The target was a response regulatory domain-containing protein from Poaceae.

Target sequence: MAASLKALLVDDMAVERMVVSSMLRKFHCEITLAKNGKEAIDMFLEGNEFDIVVCDKDMPIMTGPEAVVKICAMGATDVKIGGVSADDNAMEAFMCAGADDFVPKPVRPEILQPMVQEVINKKKN

Starting minibinder: MTEEERRRQRRRRGARRLRHYQRRHERGESTMEDIEGLIDIILDLMDQIPPETWFQLLRLIVEAIKDGEVNPRDMRKFLDKLGELIDELQ

The two are predicted to dock like this:
């Protein structure tokens, strides 16, 4: 088995963090939690490295797309970034910000698992 | 072991784990860590859960948590629904 992936989950709602964390754990991810975009940025500034970021759109302090713009600007090009929202119209905002994927709410394992698997497959080579 | 045998084992494991959390709730001991354990039961059975039931369970989890703490009345609702699901799967 490949080594566990490092995942950053950015979401201000406790229940969503718990559910998505449980999913990512079942997909063999080591999970770091951020309650807003600023916390996520701070983790990158502290030198943490992540294989995948799952980032909610509507958060206090800094929105998901705003956080994605900043993460990409810091040169985090090897990170797979998935944007999460209940509003399908949010997909454009995330993709324009630099996200790789969009995940509609409620987050389901069959949508999230392929994103993680793609990262696993890339790391095998 | 066959896939159906694996699914049955997960259902039996889920039932045992649910009884643990039900007893804790009866003693007034439910915590946020209990919610995490219950979510793990649901995810372990995800391939056996209809989509509409999954959404209902998520709504009940949100209702069971108020200000980062477990609401006993709504926790009862969540536990009861999960129990019904596991019973129906068996």
């Amino acid at each position: 088995m490949a080594a566990s992936l490092k995942a950053l989950l950015v979401d201000d709602m406790a229940v969503e963090r718990m559910v998505v964390s449980s999913m990512l754990r079942k997909f063999h991810c080591e999970i770091t939690l951020a309650k807003n975009g600023k916390e996520a940025i701070d983790m990158f500034l502290e030198g943490n490295e992540f294989d995948i970021v799952v980032c909610d759109k509507d958060m206090p302090i800094m929105t998901g797309p705003e956080a994605v713009v900043k993460i990409c600007a810091m040169g985090a090009t090897d990170v797979k970034i998935g944007g999460v929202s209940a509003d399908d119209n949010a997909m454009e905002a995330f993709m324009c910000a630099g996200a790789d994927d969009f995940v509609p709410k409620p987050v389901r394992p069959e949508i999230l698992q392929p994103m993680v698997q793609e990262v696993i497959n890339k790391k095998k080579n | 072991m066959t896939e159906e045998e694996r699914r049955r084992q997960r259902r039996r494991r889920g039932a045992r784990r649910l009884r643990h959390y039900q007893r804790r709730h009866e003693r007034g001991e439910s915590t946020m860590e209990d919610i995490e354990g219950l979510i793990d039961i649901i995810l372990d059975l995800m391939d056996q859960i209809p989509p509409e039931t999954w959404f209902q369970l998520l709504r009940l989890i949100v209702e069971a948590i108020k200000d980062g703490e477990v609401n006993p009345r709504d926790m009862r609702k969540f536990l009861d629904k999960l129990g019904e699901l596991i019973d129906e799967l068996q």

All structures and effects described here were computed, and none was confirmed by experiment.

The first candidate carried I39M, in the binder's second helix, where Ile39 rested against the target's Met18 and Val19. Computed binding went down, and the starting design remained the incumbent. The model could not place the variant reliably, but a plausible reading is that this hydrophobic patch suited compact, branched isoleucine better than a longer, more flexible chain.

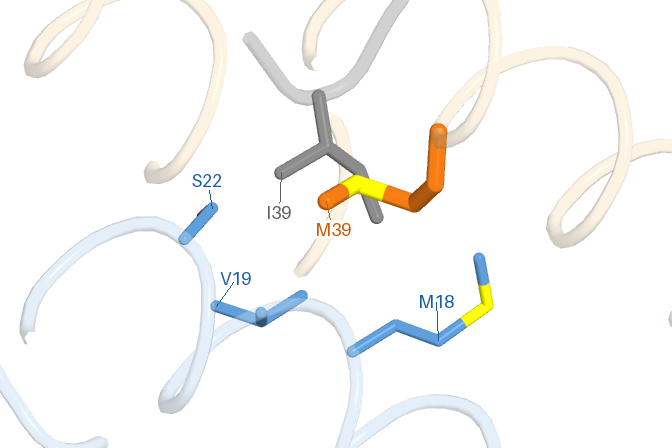
I39M beside target Met18, Val19 and Ser22, with the old side chain in gray, the new one in orange and the target's residues in blue. The close-ups each come from a single predicted structure, whose polar contacts are dashed; only those that persist from model to model count as bonds in the text.

In the third helix, F55W enlarged an aromatic residue that lay on the target's Pro106. The substitution was predicted to be neutral and was not kept. Trp55 still met Pro106 and also reached target Lys105, so a broader ring apparently added contact without a net benefit.

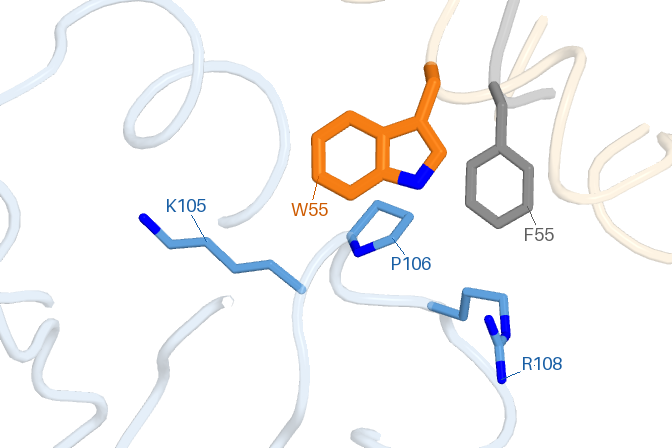
F55W with target Lys105, Pro106 and Arg108.

Farther along that helix, I65K replaced an isoleucine that touched the target's Val15. By the model, this candidate was less likely to bind, and it was dropped. No dependable bound structure emerged, though a long, charged side chain may have been a poor neighbor for nonpolar valine.

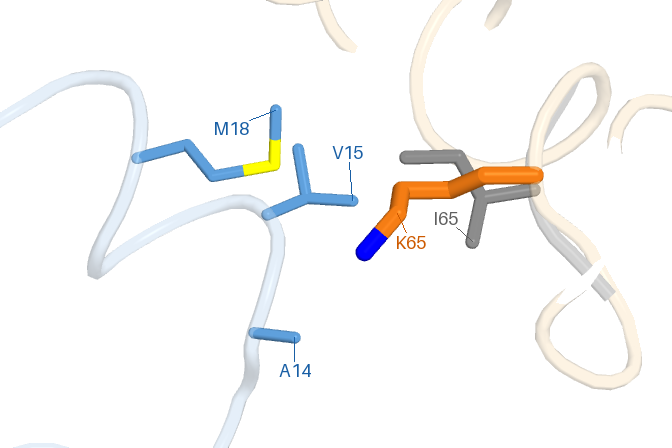
I65K near target Ala14, Val15 and Met18.

F55L/I61W changed both Phe55, which sat on target Pro106, and Ile61, which sat on target Val15. The modelled interaction got weaker, so the incumbent stayed. The variant's position on the target was uncertain. Tryptophan might have crowded the surface around Val15, or leucine might have covered the proline less well, and the two effects could not be separated.

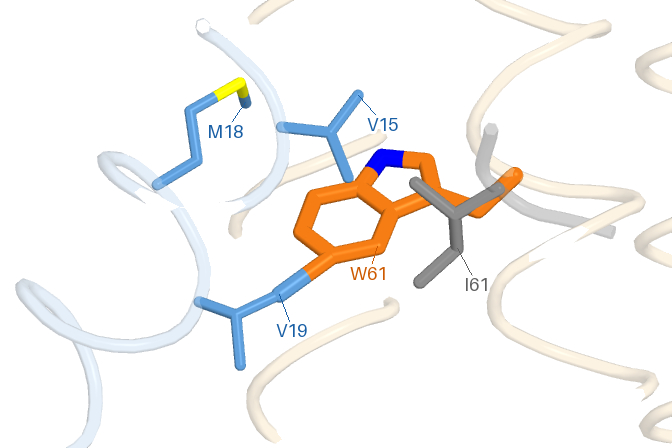
The I61W substitution with target Val15, Met18 and Val19.

R59S shortened a third-helix arginine that had no consistent contact with the target. Computed binding was essentially unchanged, and Arg59 was retained. Serine found no stable partner either, as might be expected of a position at the margin of the interface.

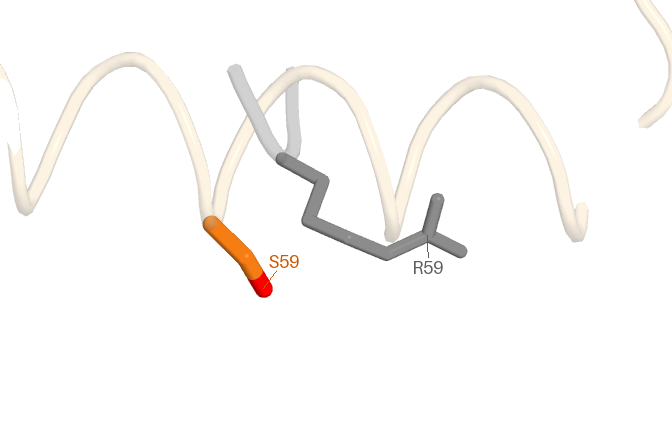
R59S, with no target residue close enough to be drawn.

F55D/L58I altered two third-helix residues that both leaned on the target's Pro106. The pair was predicted to be strongly beneficial, and this candidate became the incumbent. Asp55 stayed against Pro106 and formed a salt bridge with target Arg108, while Ile58 touched target Val19 as well as Pro106. Nearby, the binder's Trp54 gave up Val19 but gained a hydrogen bond to the backbone of target Val107 and a contact with target Pro109. The salt bridge from binder Asp40 to target Lys26 was lost, as was the contact between binder Ile61 and target Val15. Charge pairing and a better seated tryptophan probably outweighed those losses, although neither substitution could be credited alone.

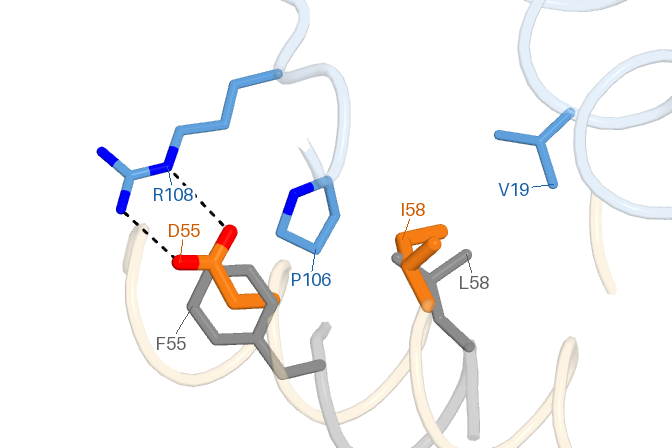
F55D/L58I with target Val19, Pro106 and Arg108.

On that background, L43W/D44E changed the second helix. Leu43 was nestled among the target's Ser22, Met23 and Lys26, while Asp44 only grazed Lys26. Computed binding fell sharply, and both substitutions were discarded. The model gave no trustworthy complex. An indole too large for the leucine's space seemed the likeliest cause, but the longer acidic side chain could have contributed.

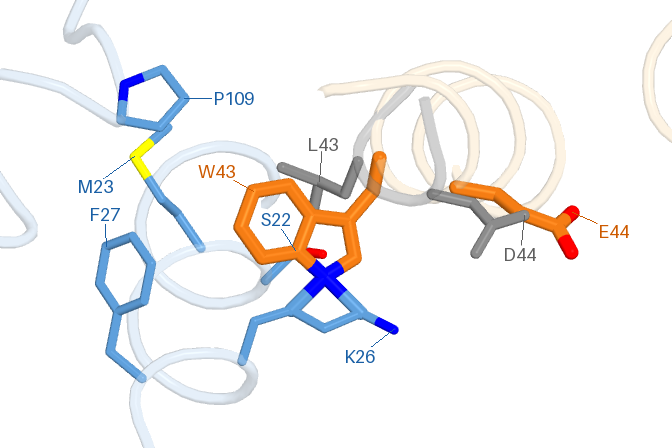
L43W/D44E among target Ser22, Met23, Lys26, Phe27 and Pro109.

R59N returned to the binder's Arg59, which now brushed the target's Pro106. The modelled interaction was about as strong as before, and the incumbent stood. Asparagine made the same glancing contact. Together with the serine result, this suggested that neither the length nor the charge of arginine mattered much here.

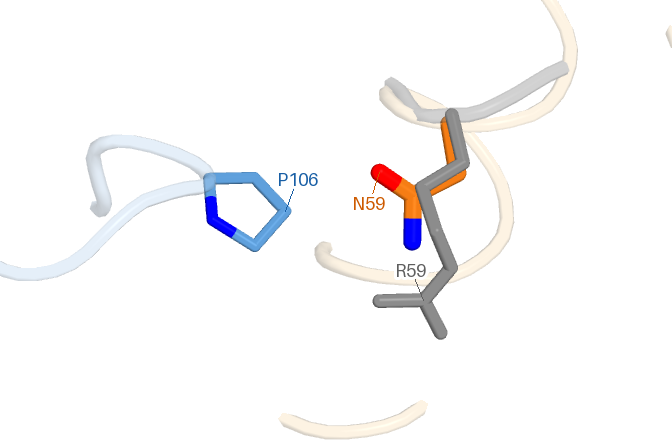
R59N next to target Pro106.

The next candidate was W54I/I58H. Trp54 lay against the target's Met23, Arg108 and Pro109 and hydrogen bonded to its Val107 backbone, while Ile58 spanned target Val19 and Pro106. The model judged the variant far less likely to bind, and it was set aside without a reliable picture of its contacts. Isoleucine has no side-chain donor to replace the indole NH, and histidine brings polarity to a nonpolar contact, so either change or both could have been responsible.

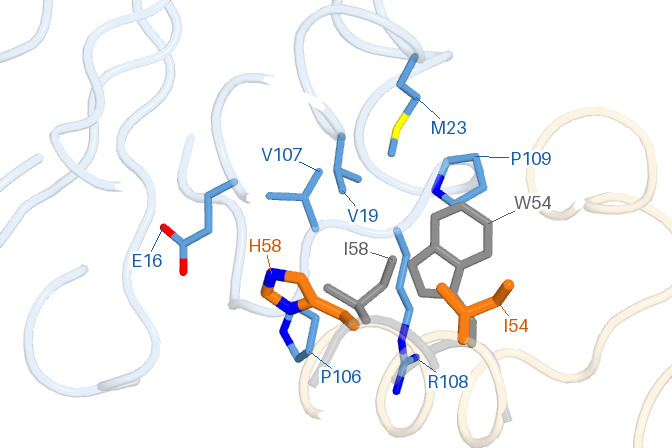
W54I/I58H laid onto the earlier design's pose, with target residues including Val19, Met23, Pro106, Val107 and Arg108.

W54Y changed that tryptophan alone, putting a different aromatic ring at its site between target Met23 and the Val107 to Pro109 stretch. It was predicted to be deleterious, and Trp54 stayed. Tyr54 touched only target Pro106 and lacked the backbone hydrogen bond. The binder's Asp55 and Ile58 came away from Pro106, and its Ile65 from target Val15, although binder Asp40 and Ile61 regained their earlier partners. The size of the indole and the placement of its NH seemed to help seat the surrounding interface.

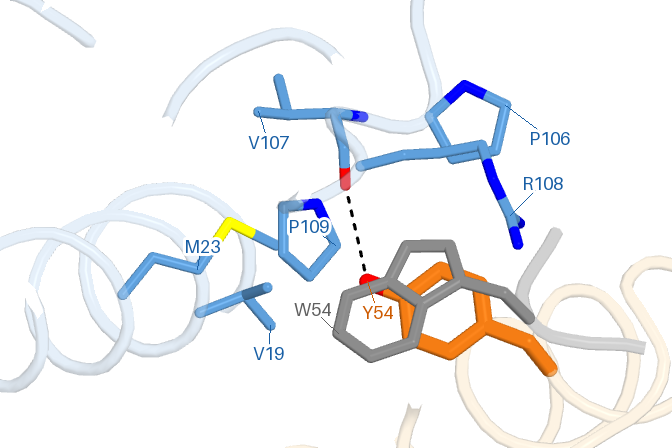
W54Y with target Val19, Met23, Pro106, Val107, Arg108 and Pro109.

Early in the second helix, M32W replaced a methionine in contact with the target's Met18. The modelled interaction weakened, and the substitution was not carried forward. Trp32 kept Met18 and added target Ala14, so the contacts did not explain the decline.

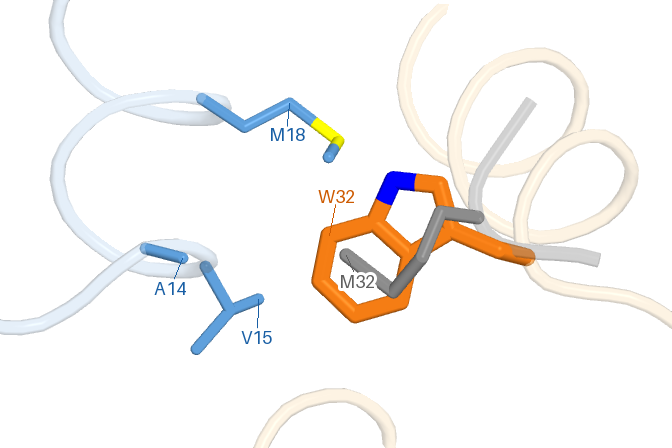
M32W beside target Ala14, Val15 and Met18.

P51Y altered the beginning of the third helix, where Pro51 made only light contact with target Arg108 and Glu110. This was predicted to be strongly deleterious, leaving the incumbent in place. No convincing binding mode was found. Tyrosine may have been too bulky so close to the target, or the helix may have depended on proline's restricted backbone to position binder Trp54 and Asp55.

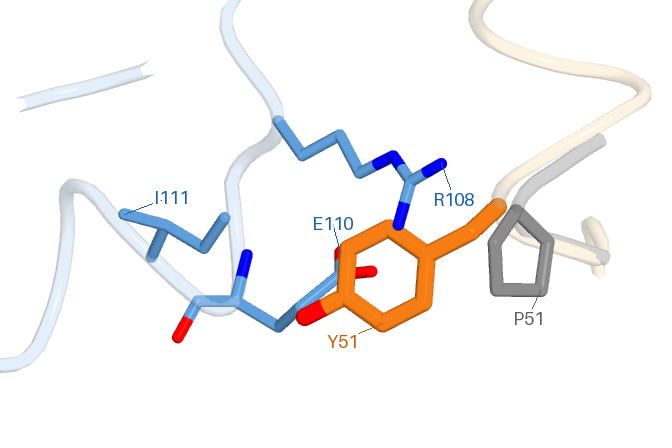
P51Y laid onto the earlier design's pose, near target Arg108, Glu110 and Ile111.

I35W exchanged another second-helix residue that rested on the target's Met18. Computed binding dropped, so isoleucine was kept. Trp35 had no lasting contact with the target, and the return of the salt bridge between binder Asp40 and target Lys26 did not compensate. The large ring probably could not fit where isoleucine had sat.

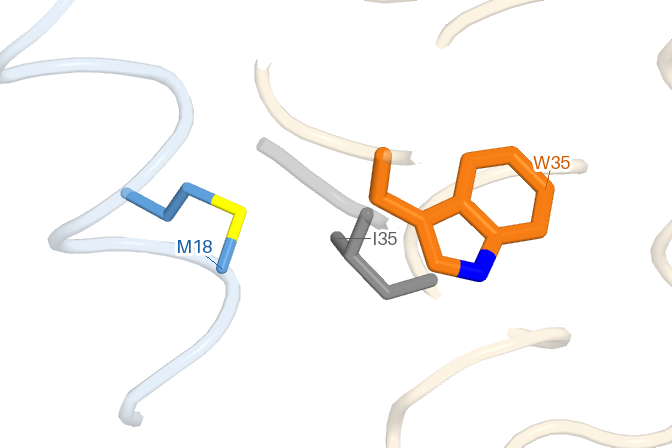
I35W with target Met18.

One residue along, E36Q swapped an acid for its amide at a position that also lay against target Met18. By the model, this candidate was far more likely to bind, and it took over as the incumbent. Gln36 preserved the Met18 contact and formed a hydrogen bond to target Ser22, while the binder's Ile35 gained contact with target Val15. A neutral amide costs less to remove from water than a carboxylate, which may be why it suited this partly hydrophobic spot.

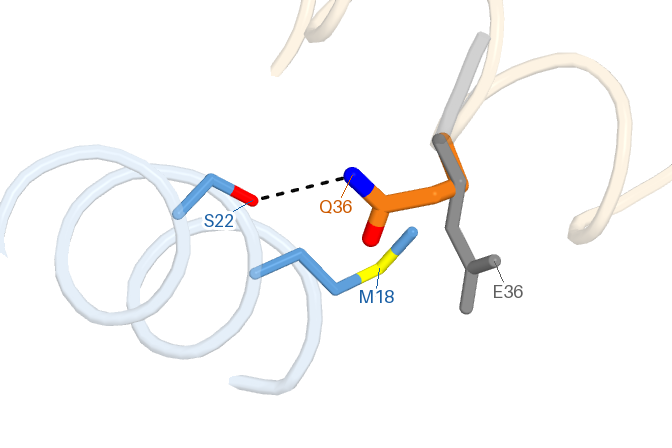
E36Q with target Met18 and Ser22.

I65G then removed the binder's Ile65 side chain, which had been resting on target Val15. Computed binding went up, and the substitution joined the incumbent. Gly65 scarcely reached Val15, so no new contact accounted for the gain. Removing bulk may have let the neighboring residues settle more comfortably, an idea compatible with the earlier result for the long lysine side chain.

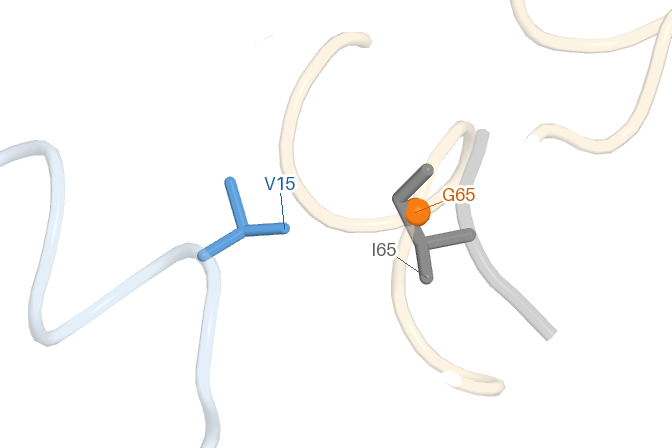
I65G beside target Val15.

I61V trimmed one carbon from the binder's Ile61, which in this incumbent was again touching target Val15. The change was predicted to be neutral and was not adopted. Val61 maintained the contact, suggesting that either branched hydrophobic residue could serve.

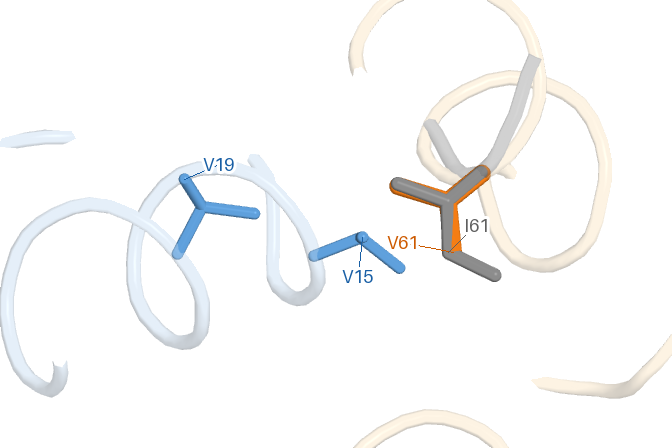
I61V with target Val15 and Val19.

The best design overall carried E36Q/F55D/L58I/I65G. Its interface was modelled with confidence, and its predicted binding was far stronger than that of the starting design.

Final sequence: MTEEERRRQRRRRGARRLRHYQRRHERGESTMEDIQGLIDIILDLMDQIPPETWDQLIRLIVEAGKDGEVNPRDMRKFLDKLGELIDELQ

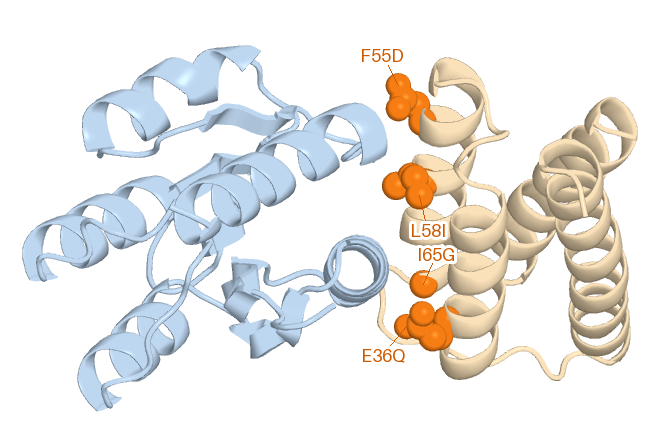
The whole final complex, with the target in pale blue, the binder in pale orange and the side chains that differ from the start as orange spheres.

Taken together, the predictions favored a binder that covered the target's helical face at Val15, Met18, Val19 and Met23 with medium-sized aliphatic side chains. Binder Ile35, Ile39, Leu43, Ile58, Ile61 and Val62 filled that role, and Met46 extended the cover to target Lys26, Phe27 and Pro109. At the target's Pro106 to Arg108 loop, they favored tryptophan at binder position 54, for its broad ring and its hydrogen bond to the Val107 backbone. The preferred polar residues had specific partners: binder Gln36 with target Ser22, and binder Asp55, tested only alongside Ile58, with target Arg108. Glycine did best among the residues tried at binder position 65, while position 59 tolerated smaller polar residues and position 61 accepted valine.

The main thing to avoid, by the model, was added bulk on the binder's contact face. Large aromatics at positions 32, 35 and 51 lowered computed binding, as did the paired substitutions that placed tryptophan at 43 or 61, and tryptophan at 55 brought no gain. Methionine at 39, lysine at 65 and both candidates that replaced Trp54 were also disfavored.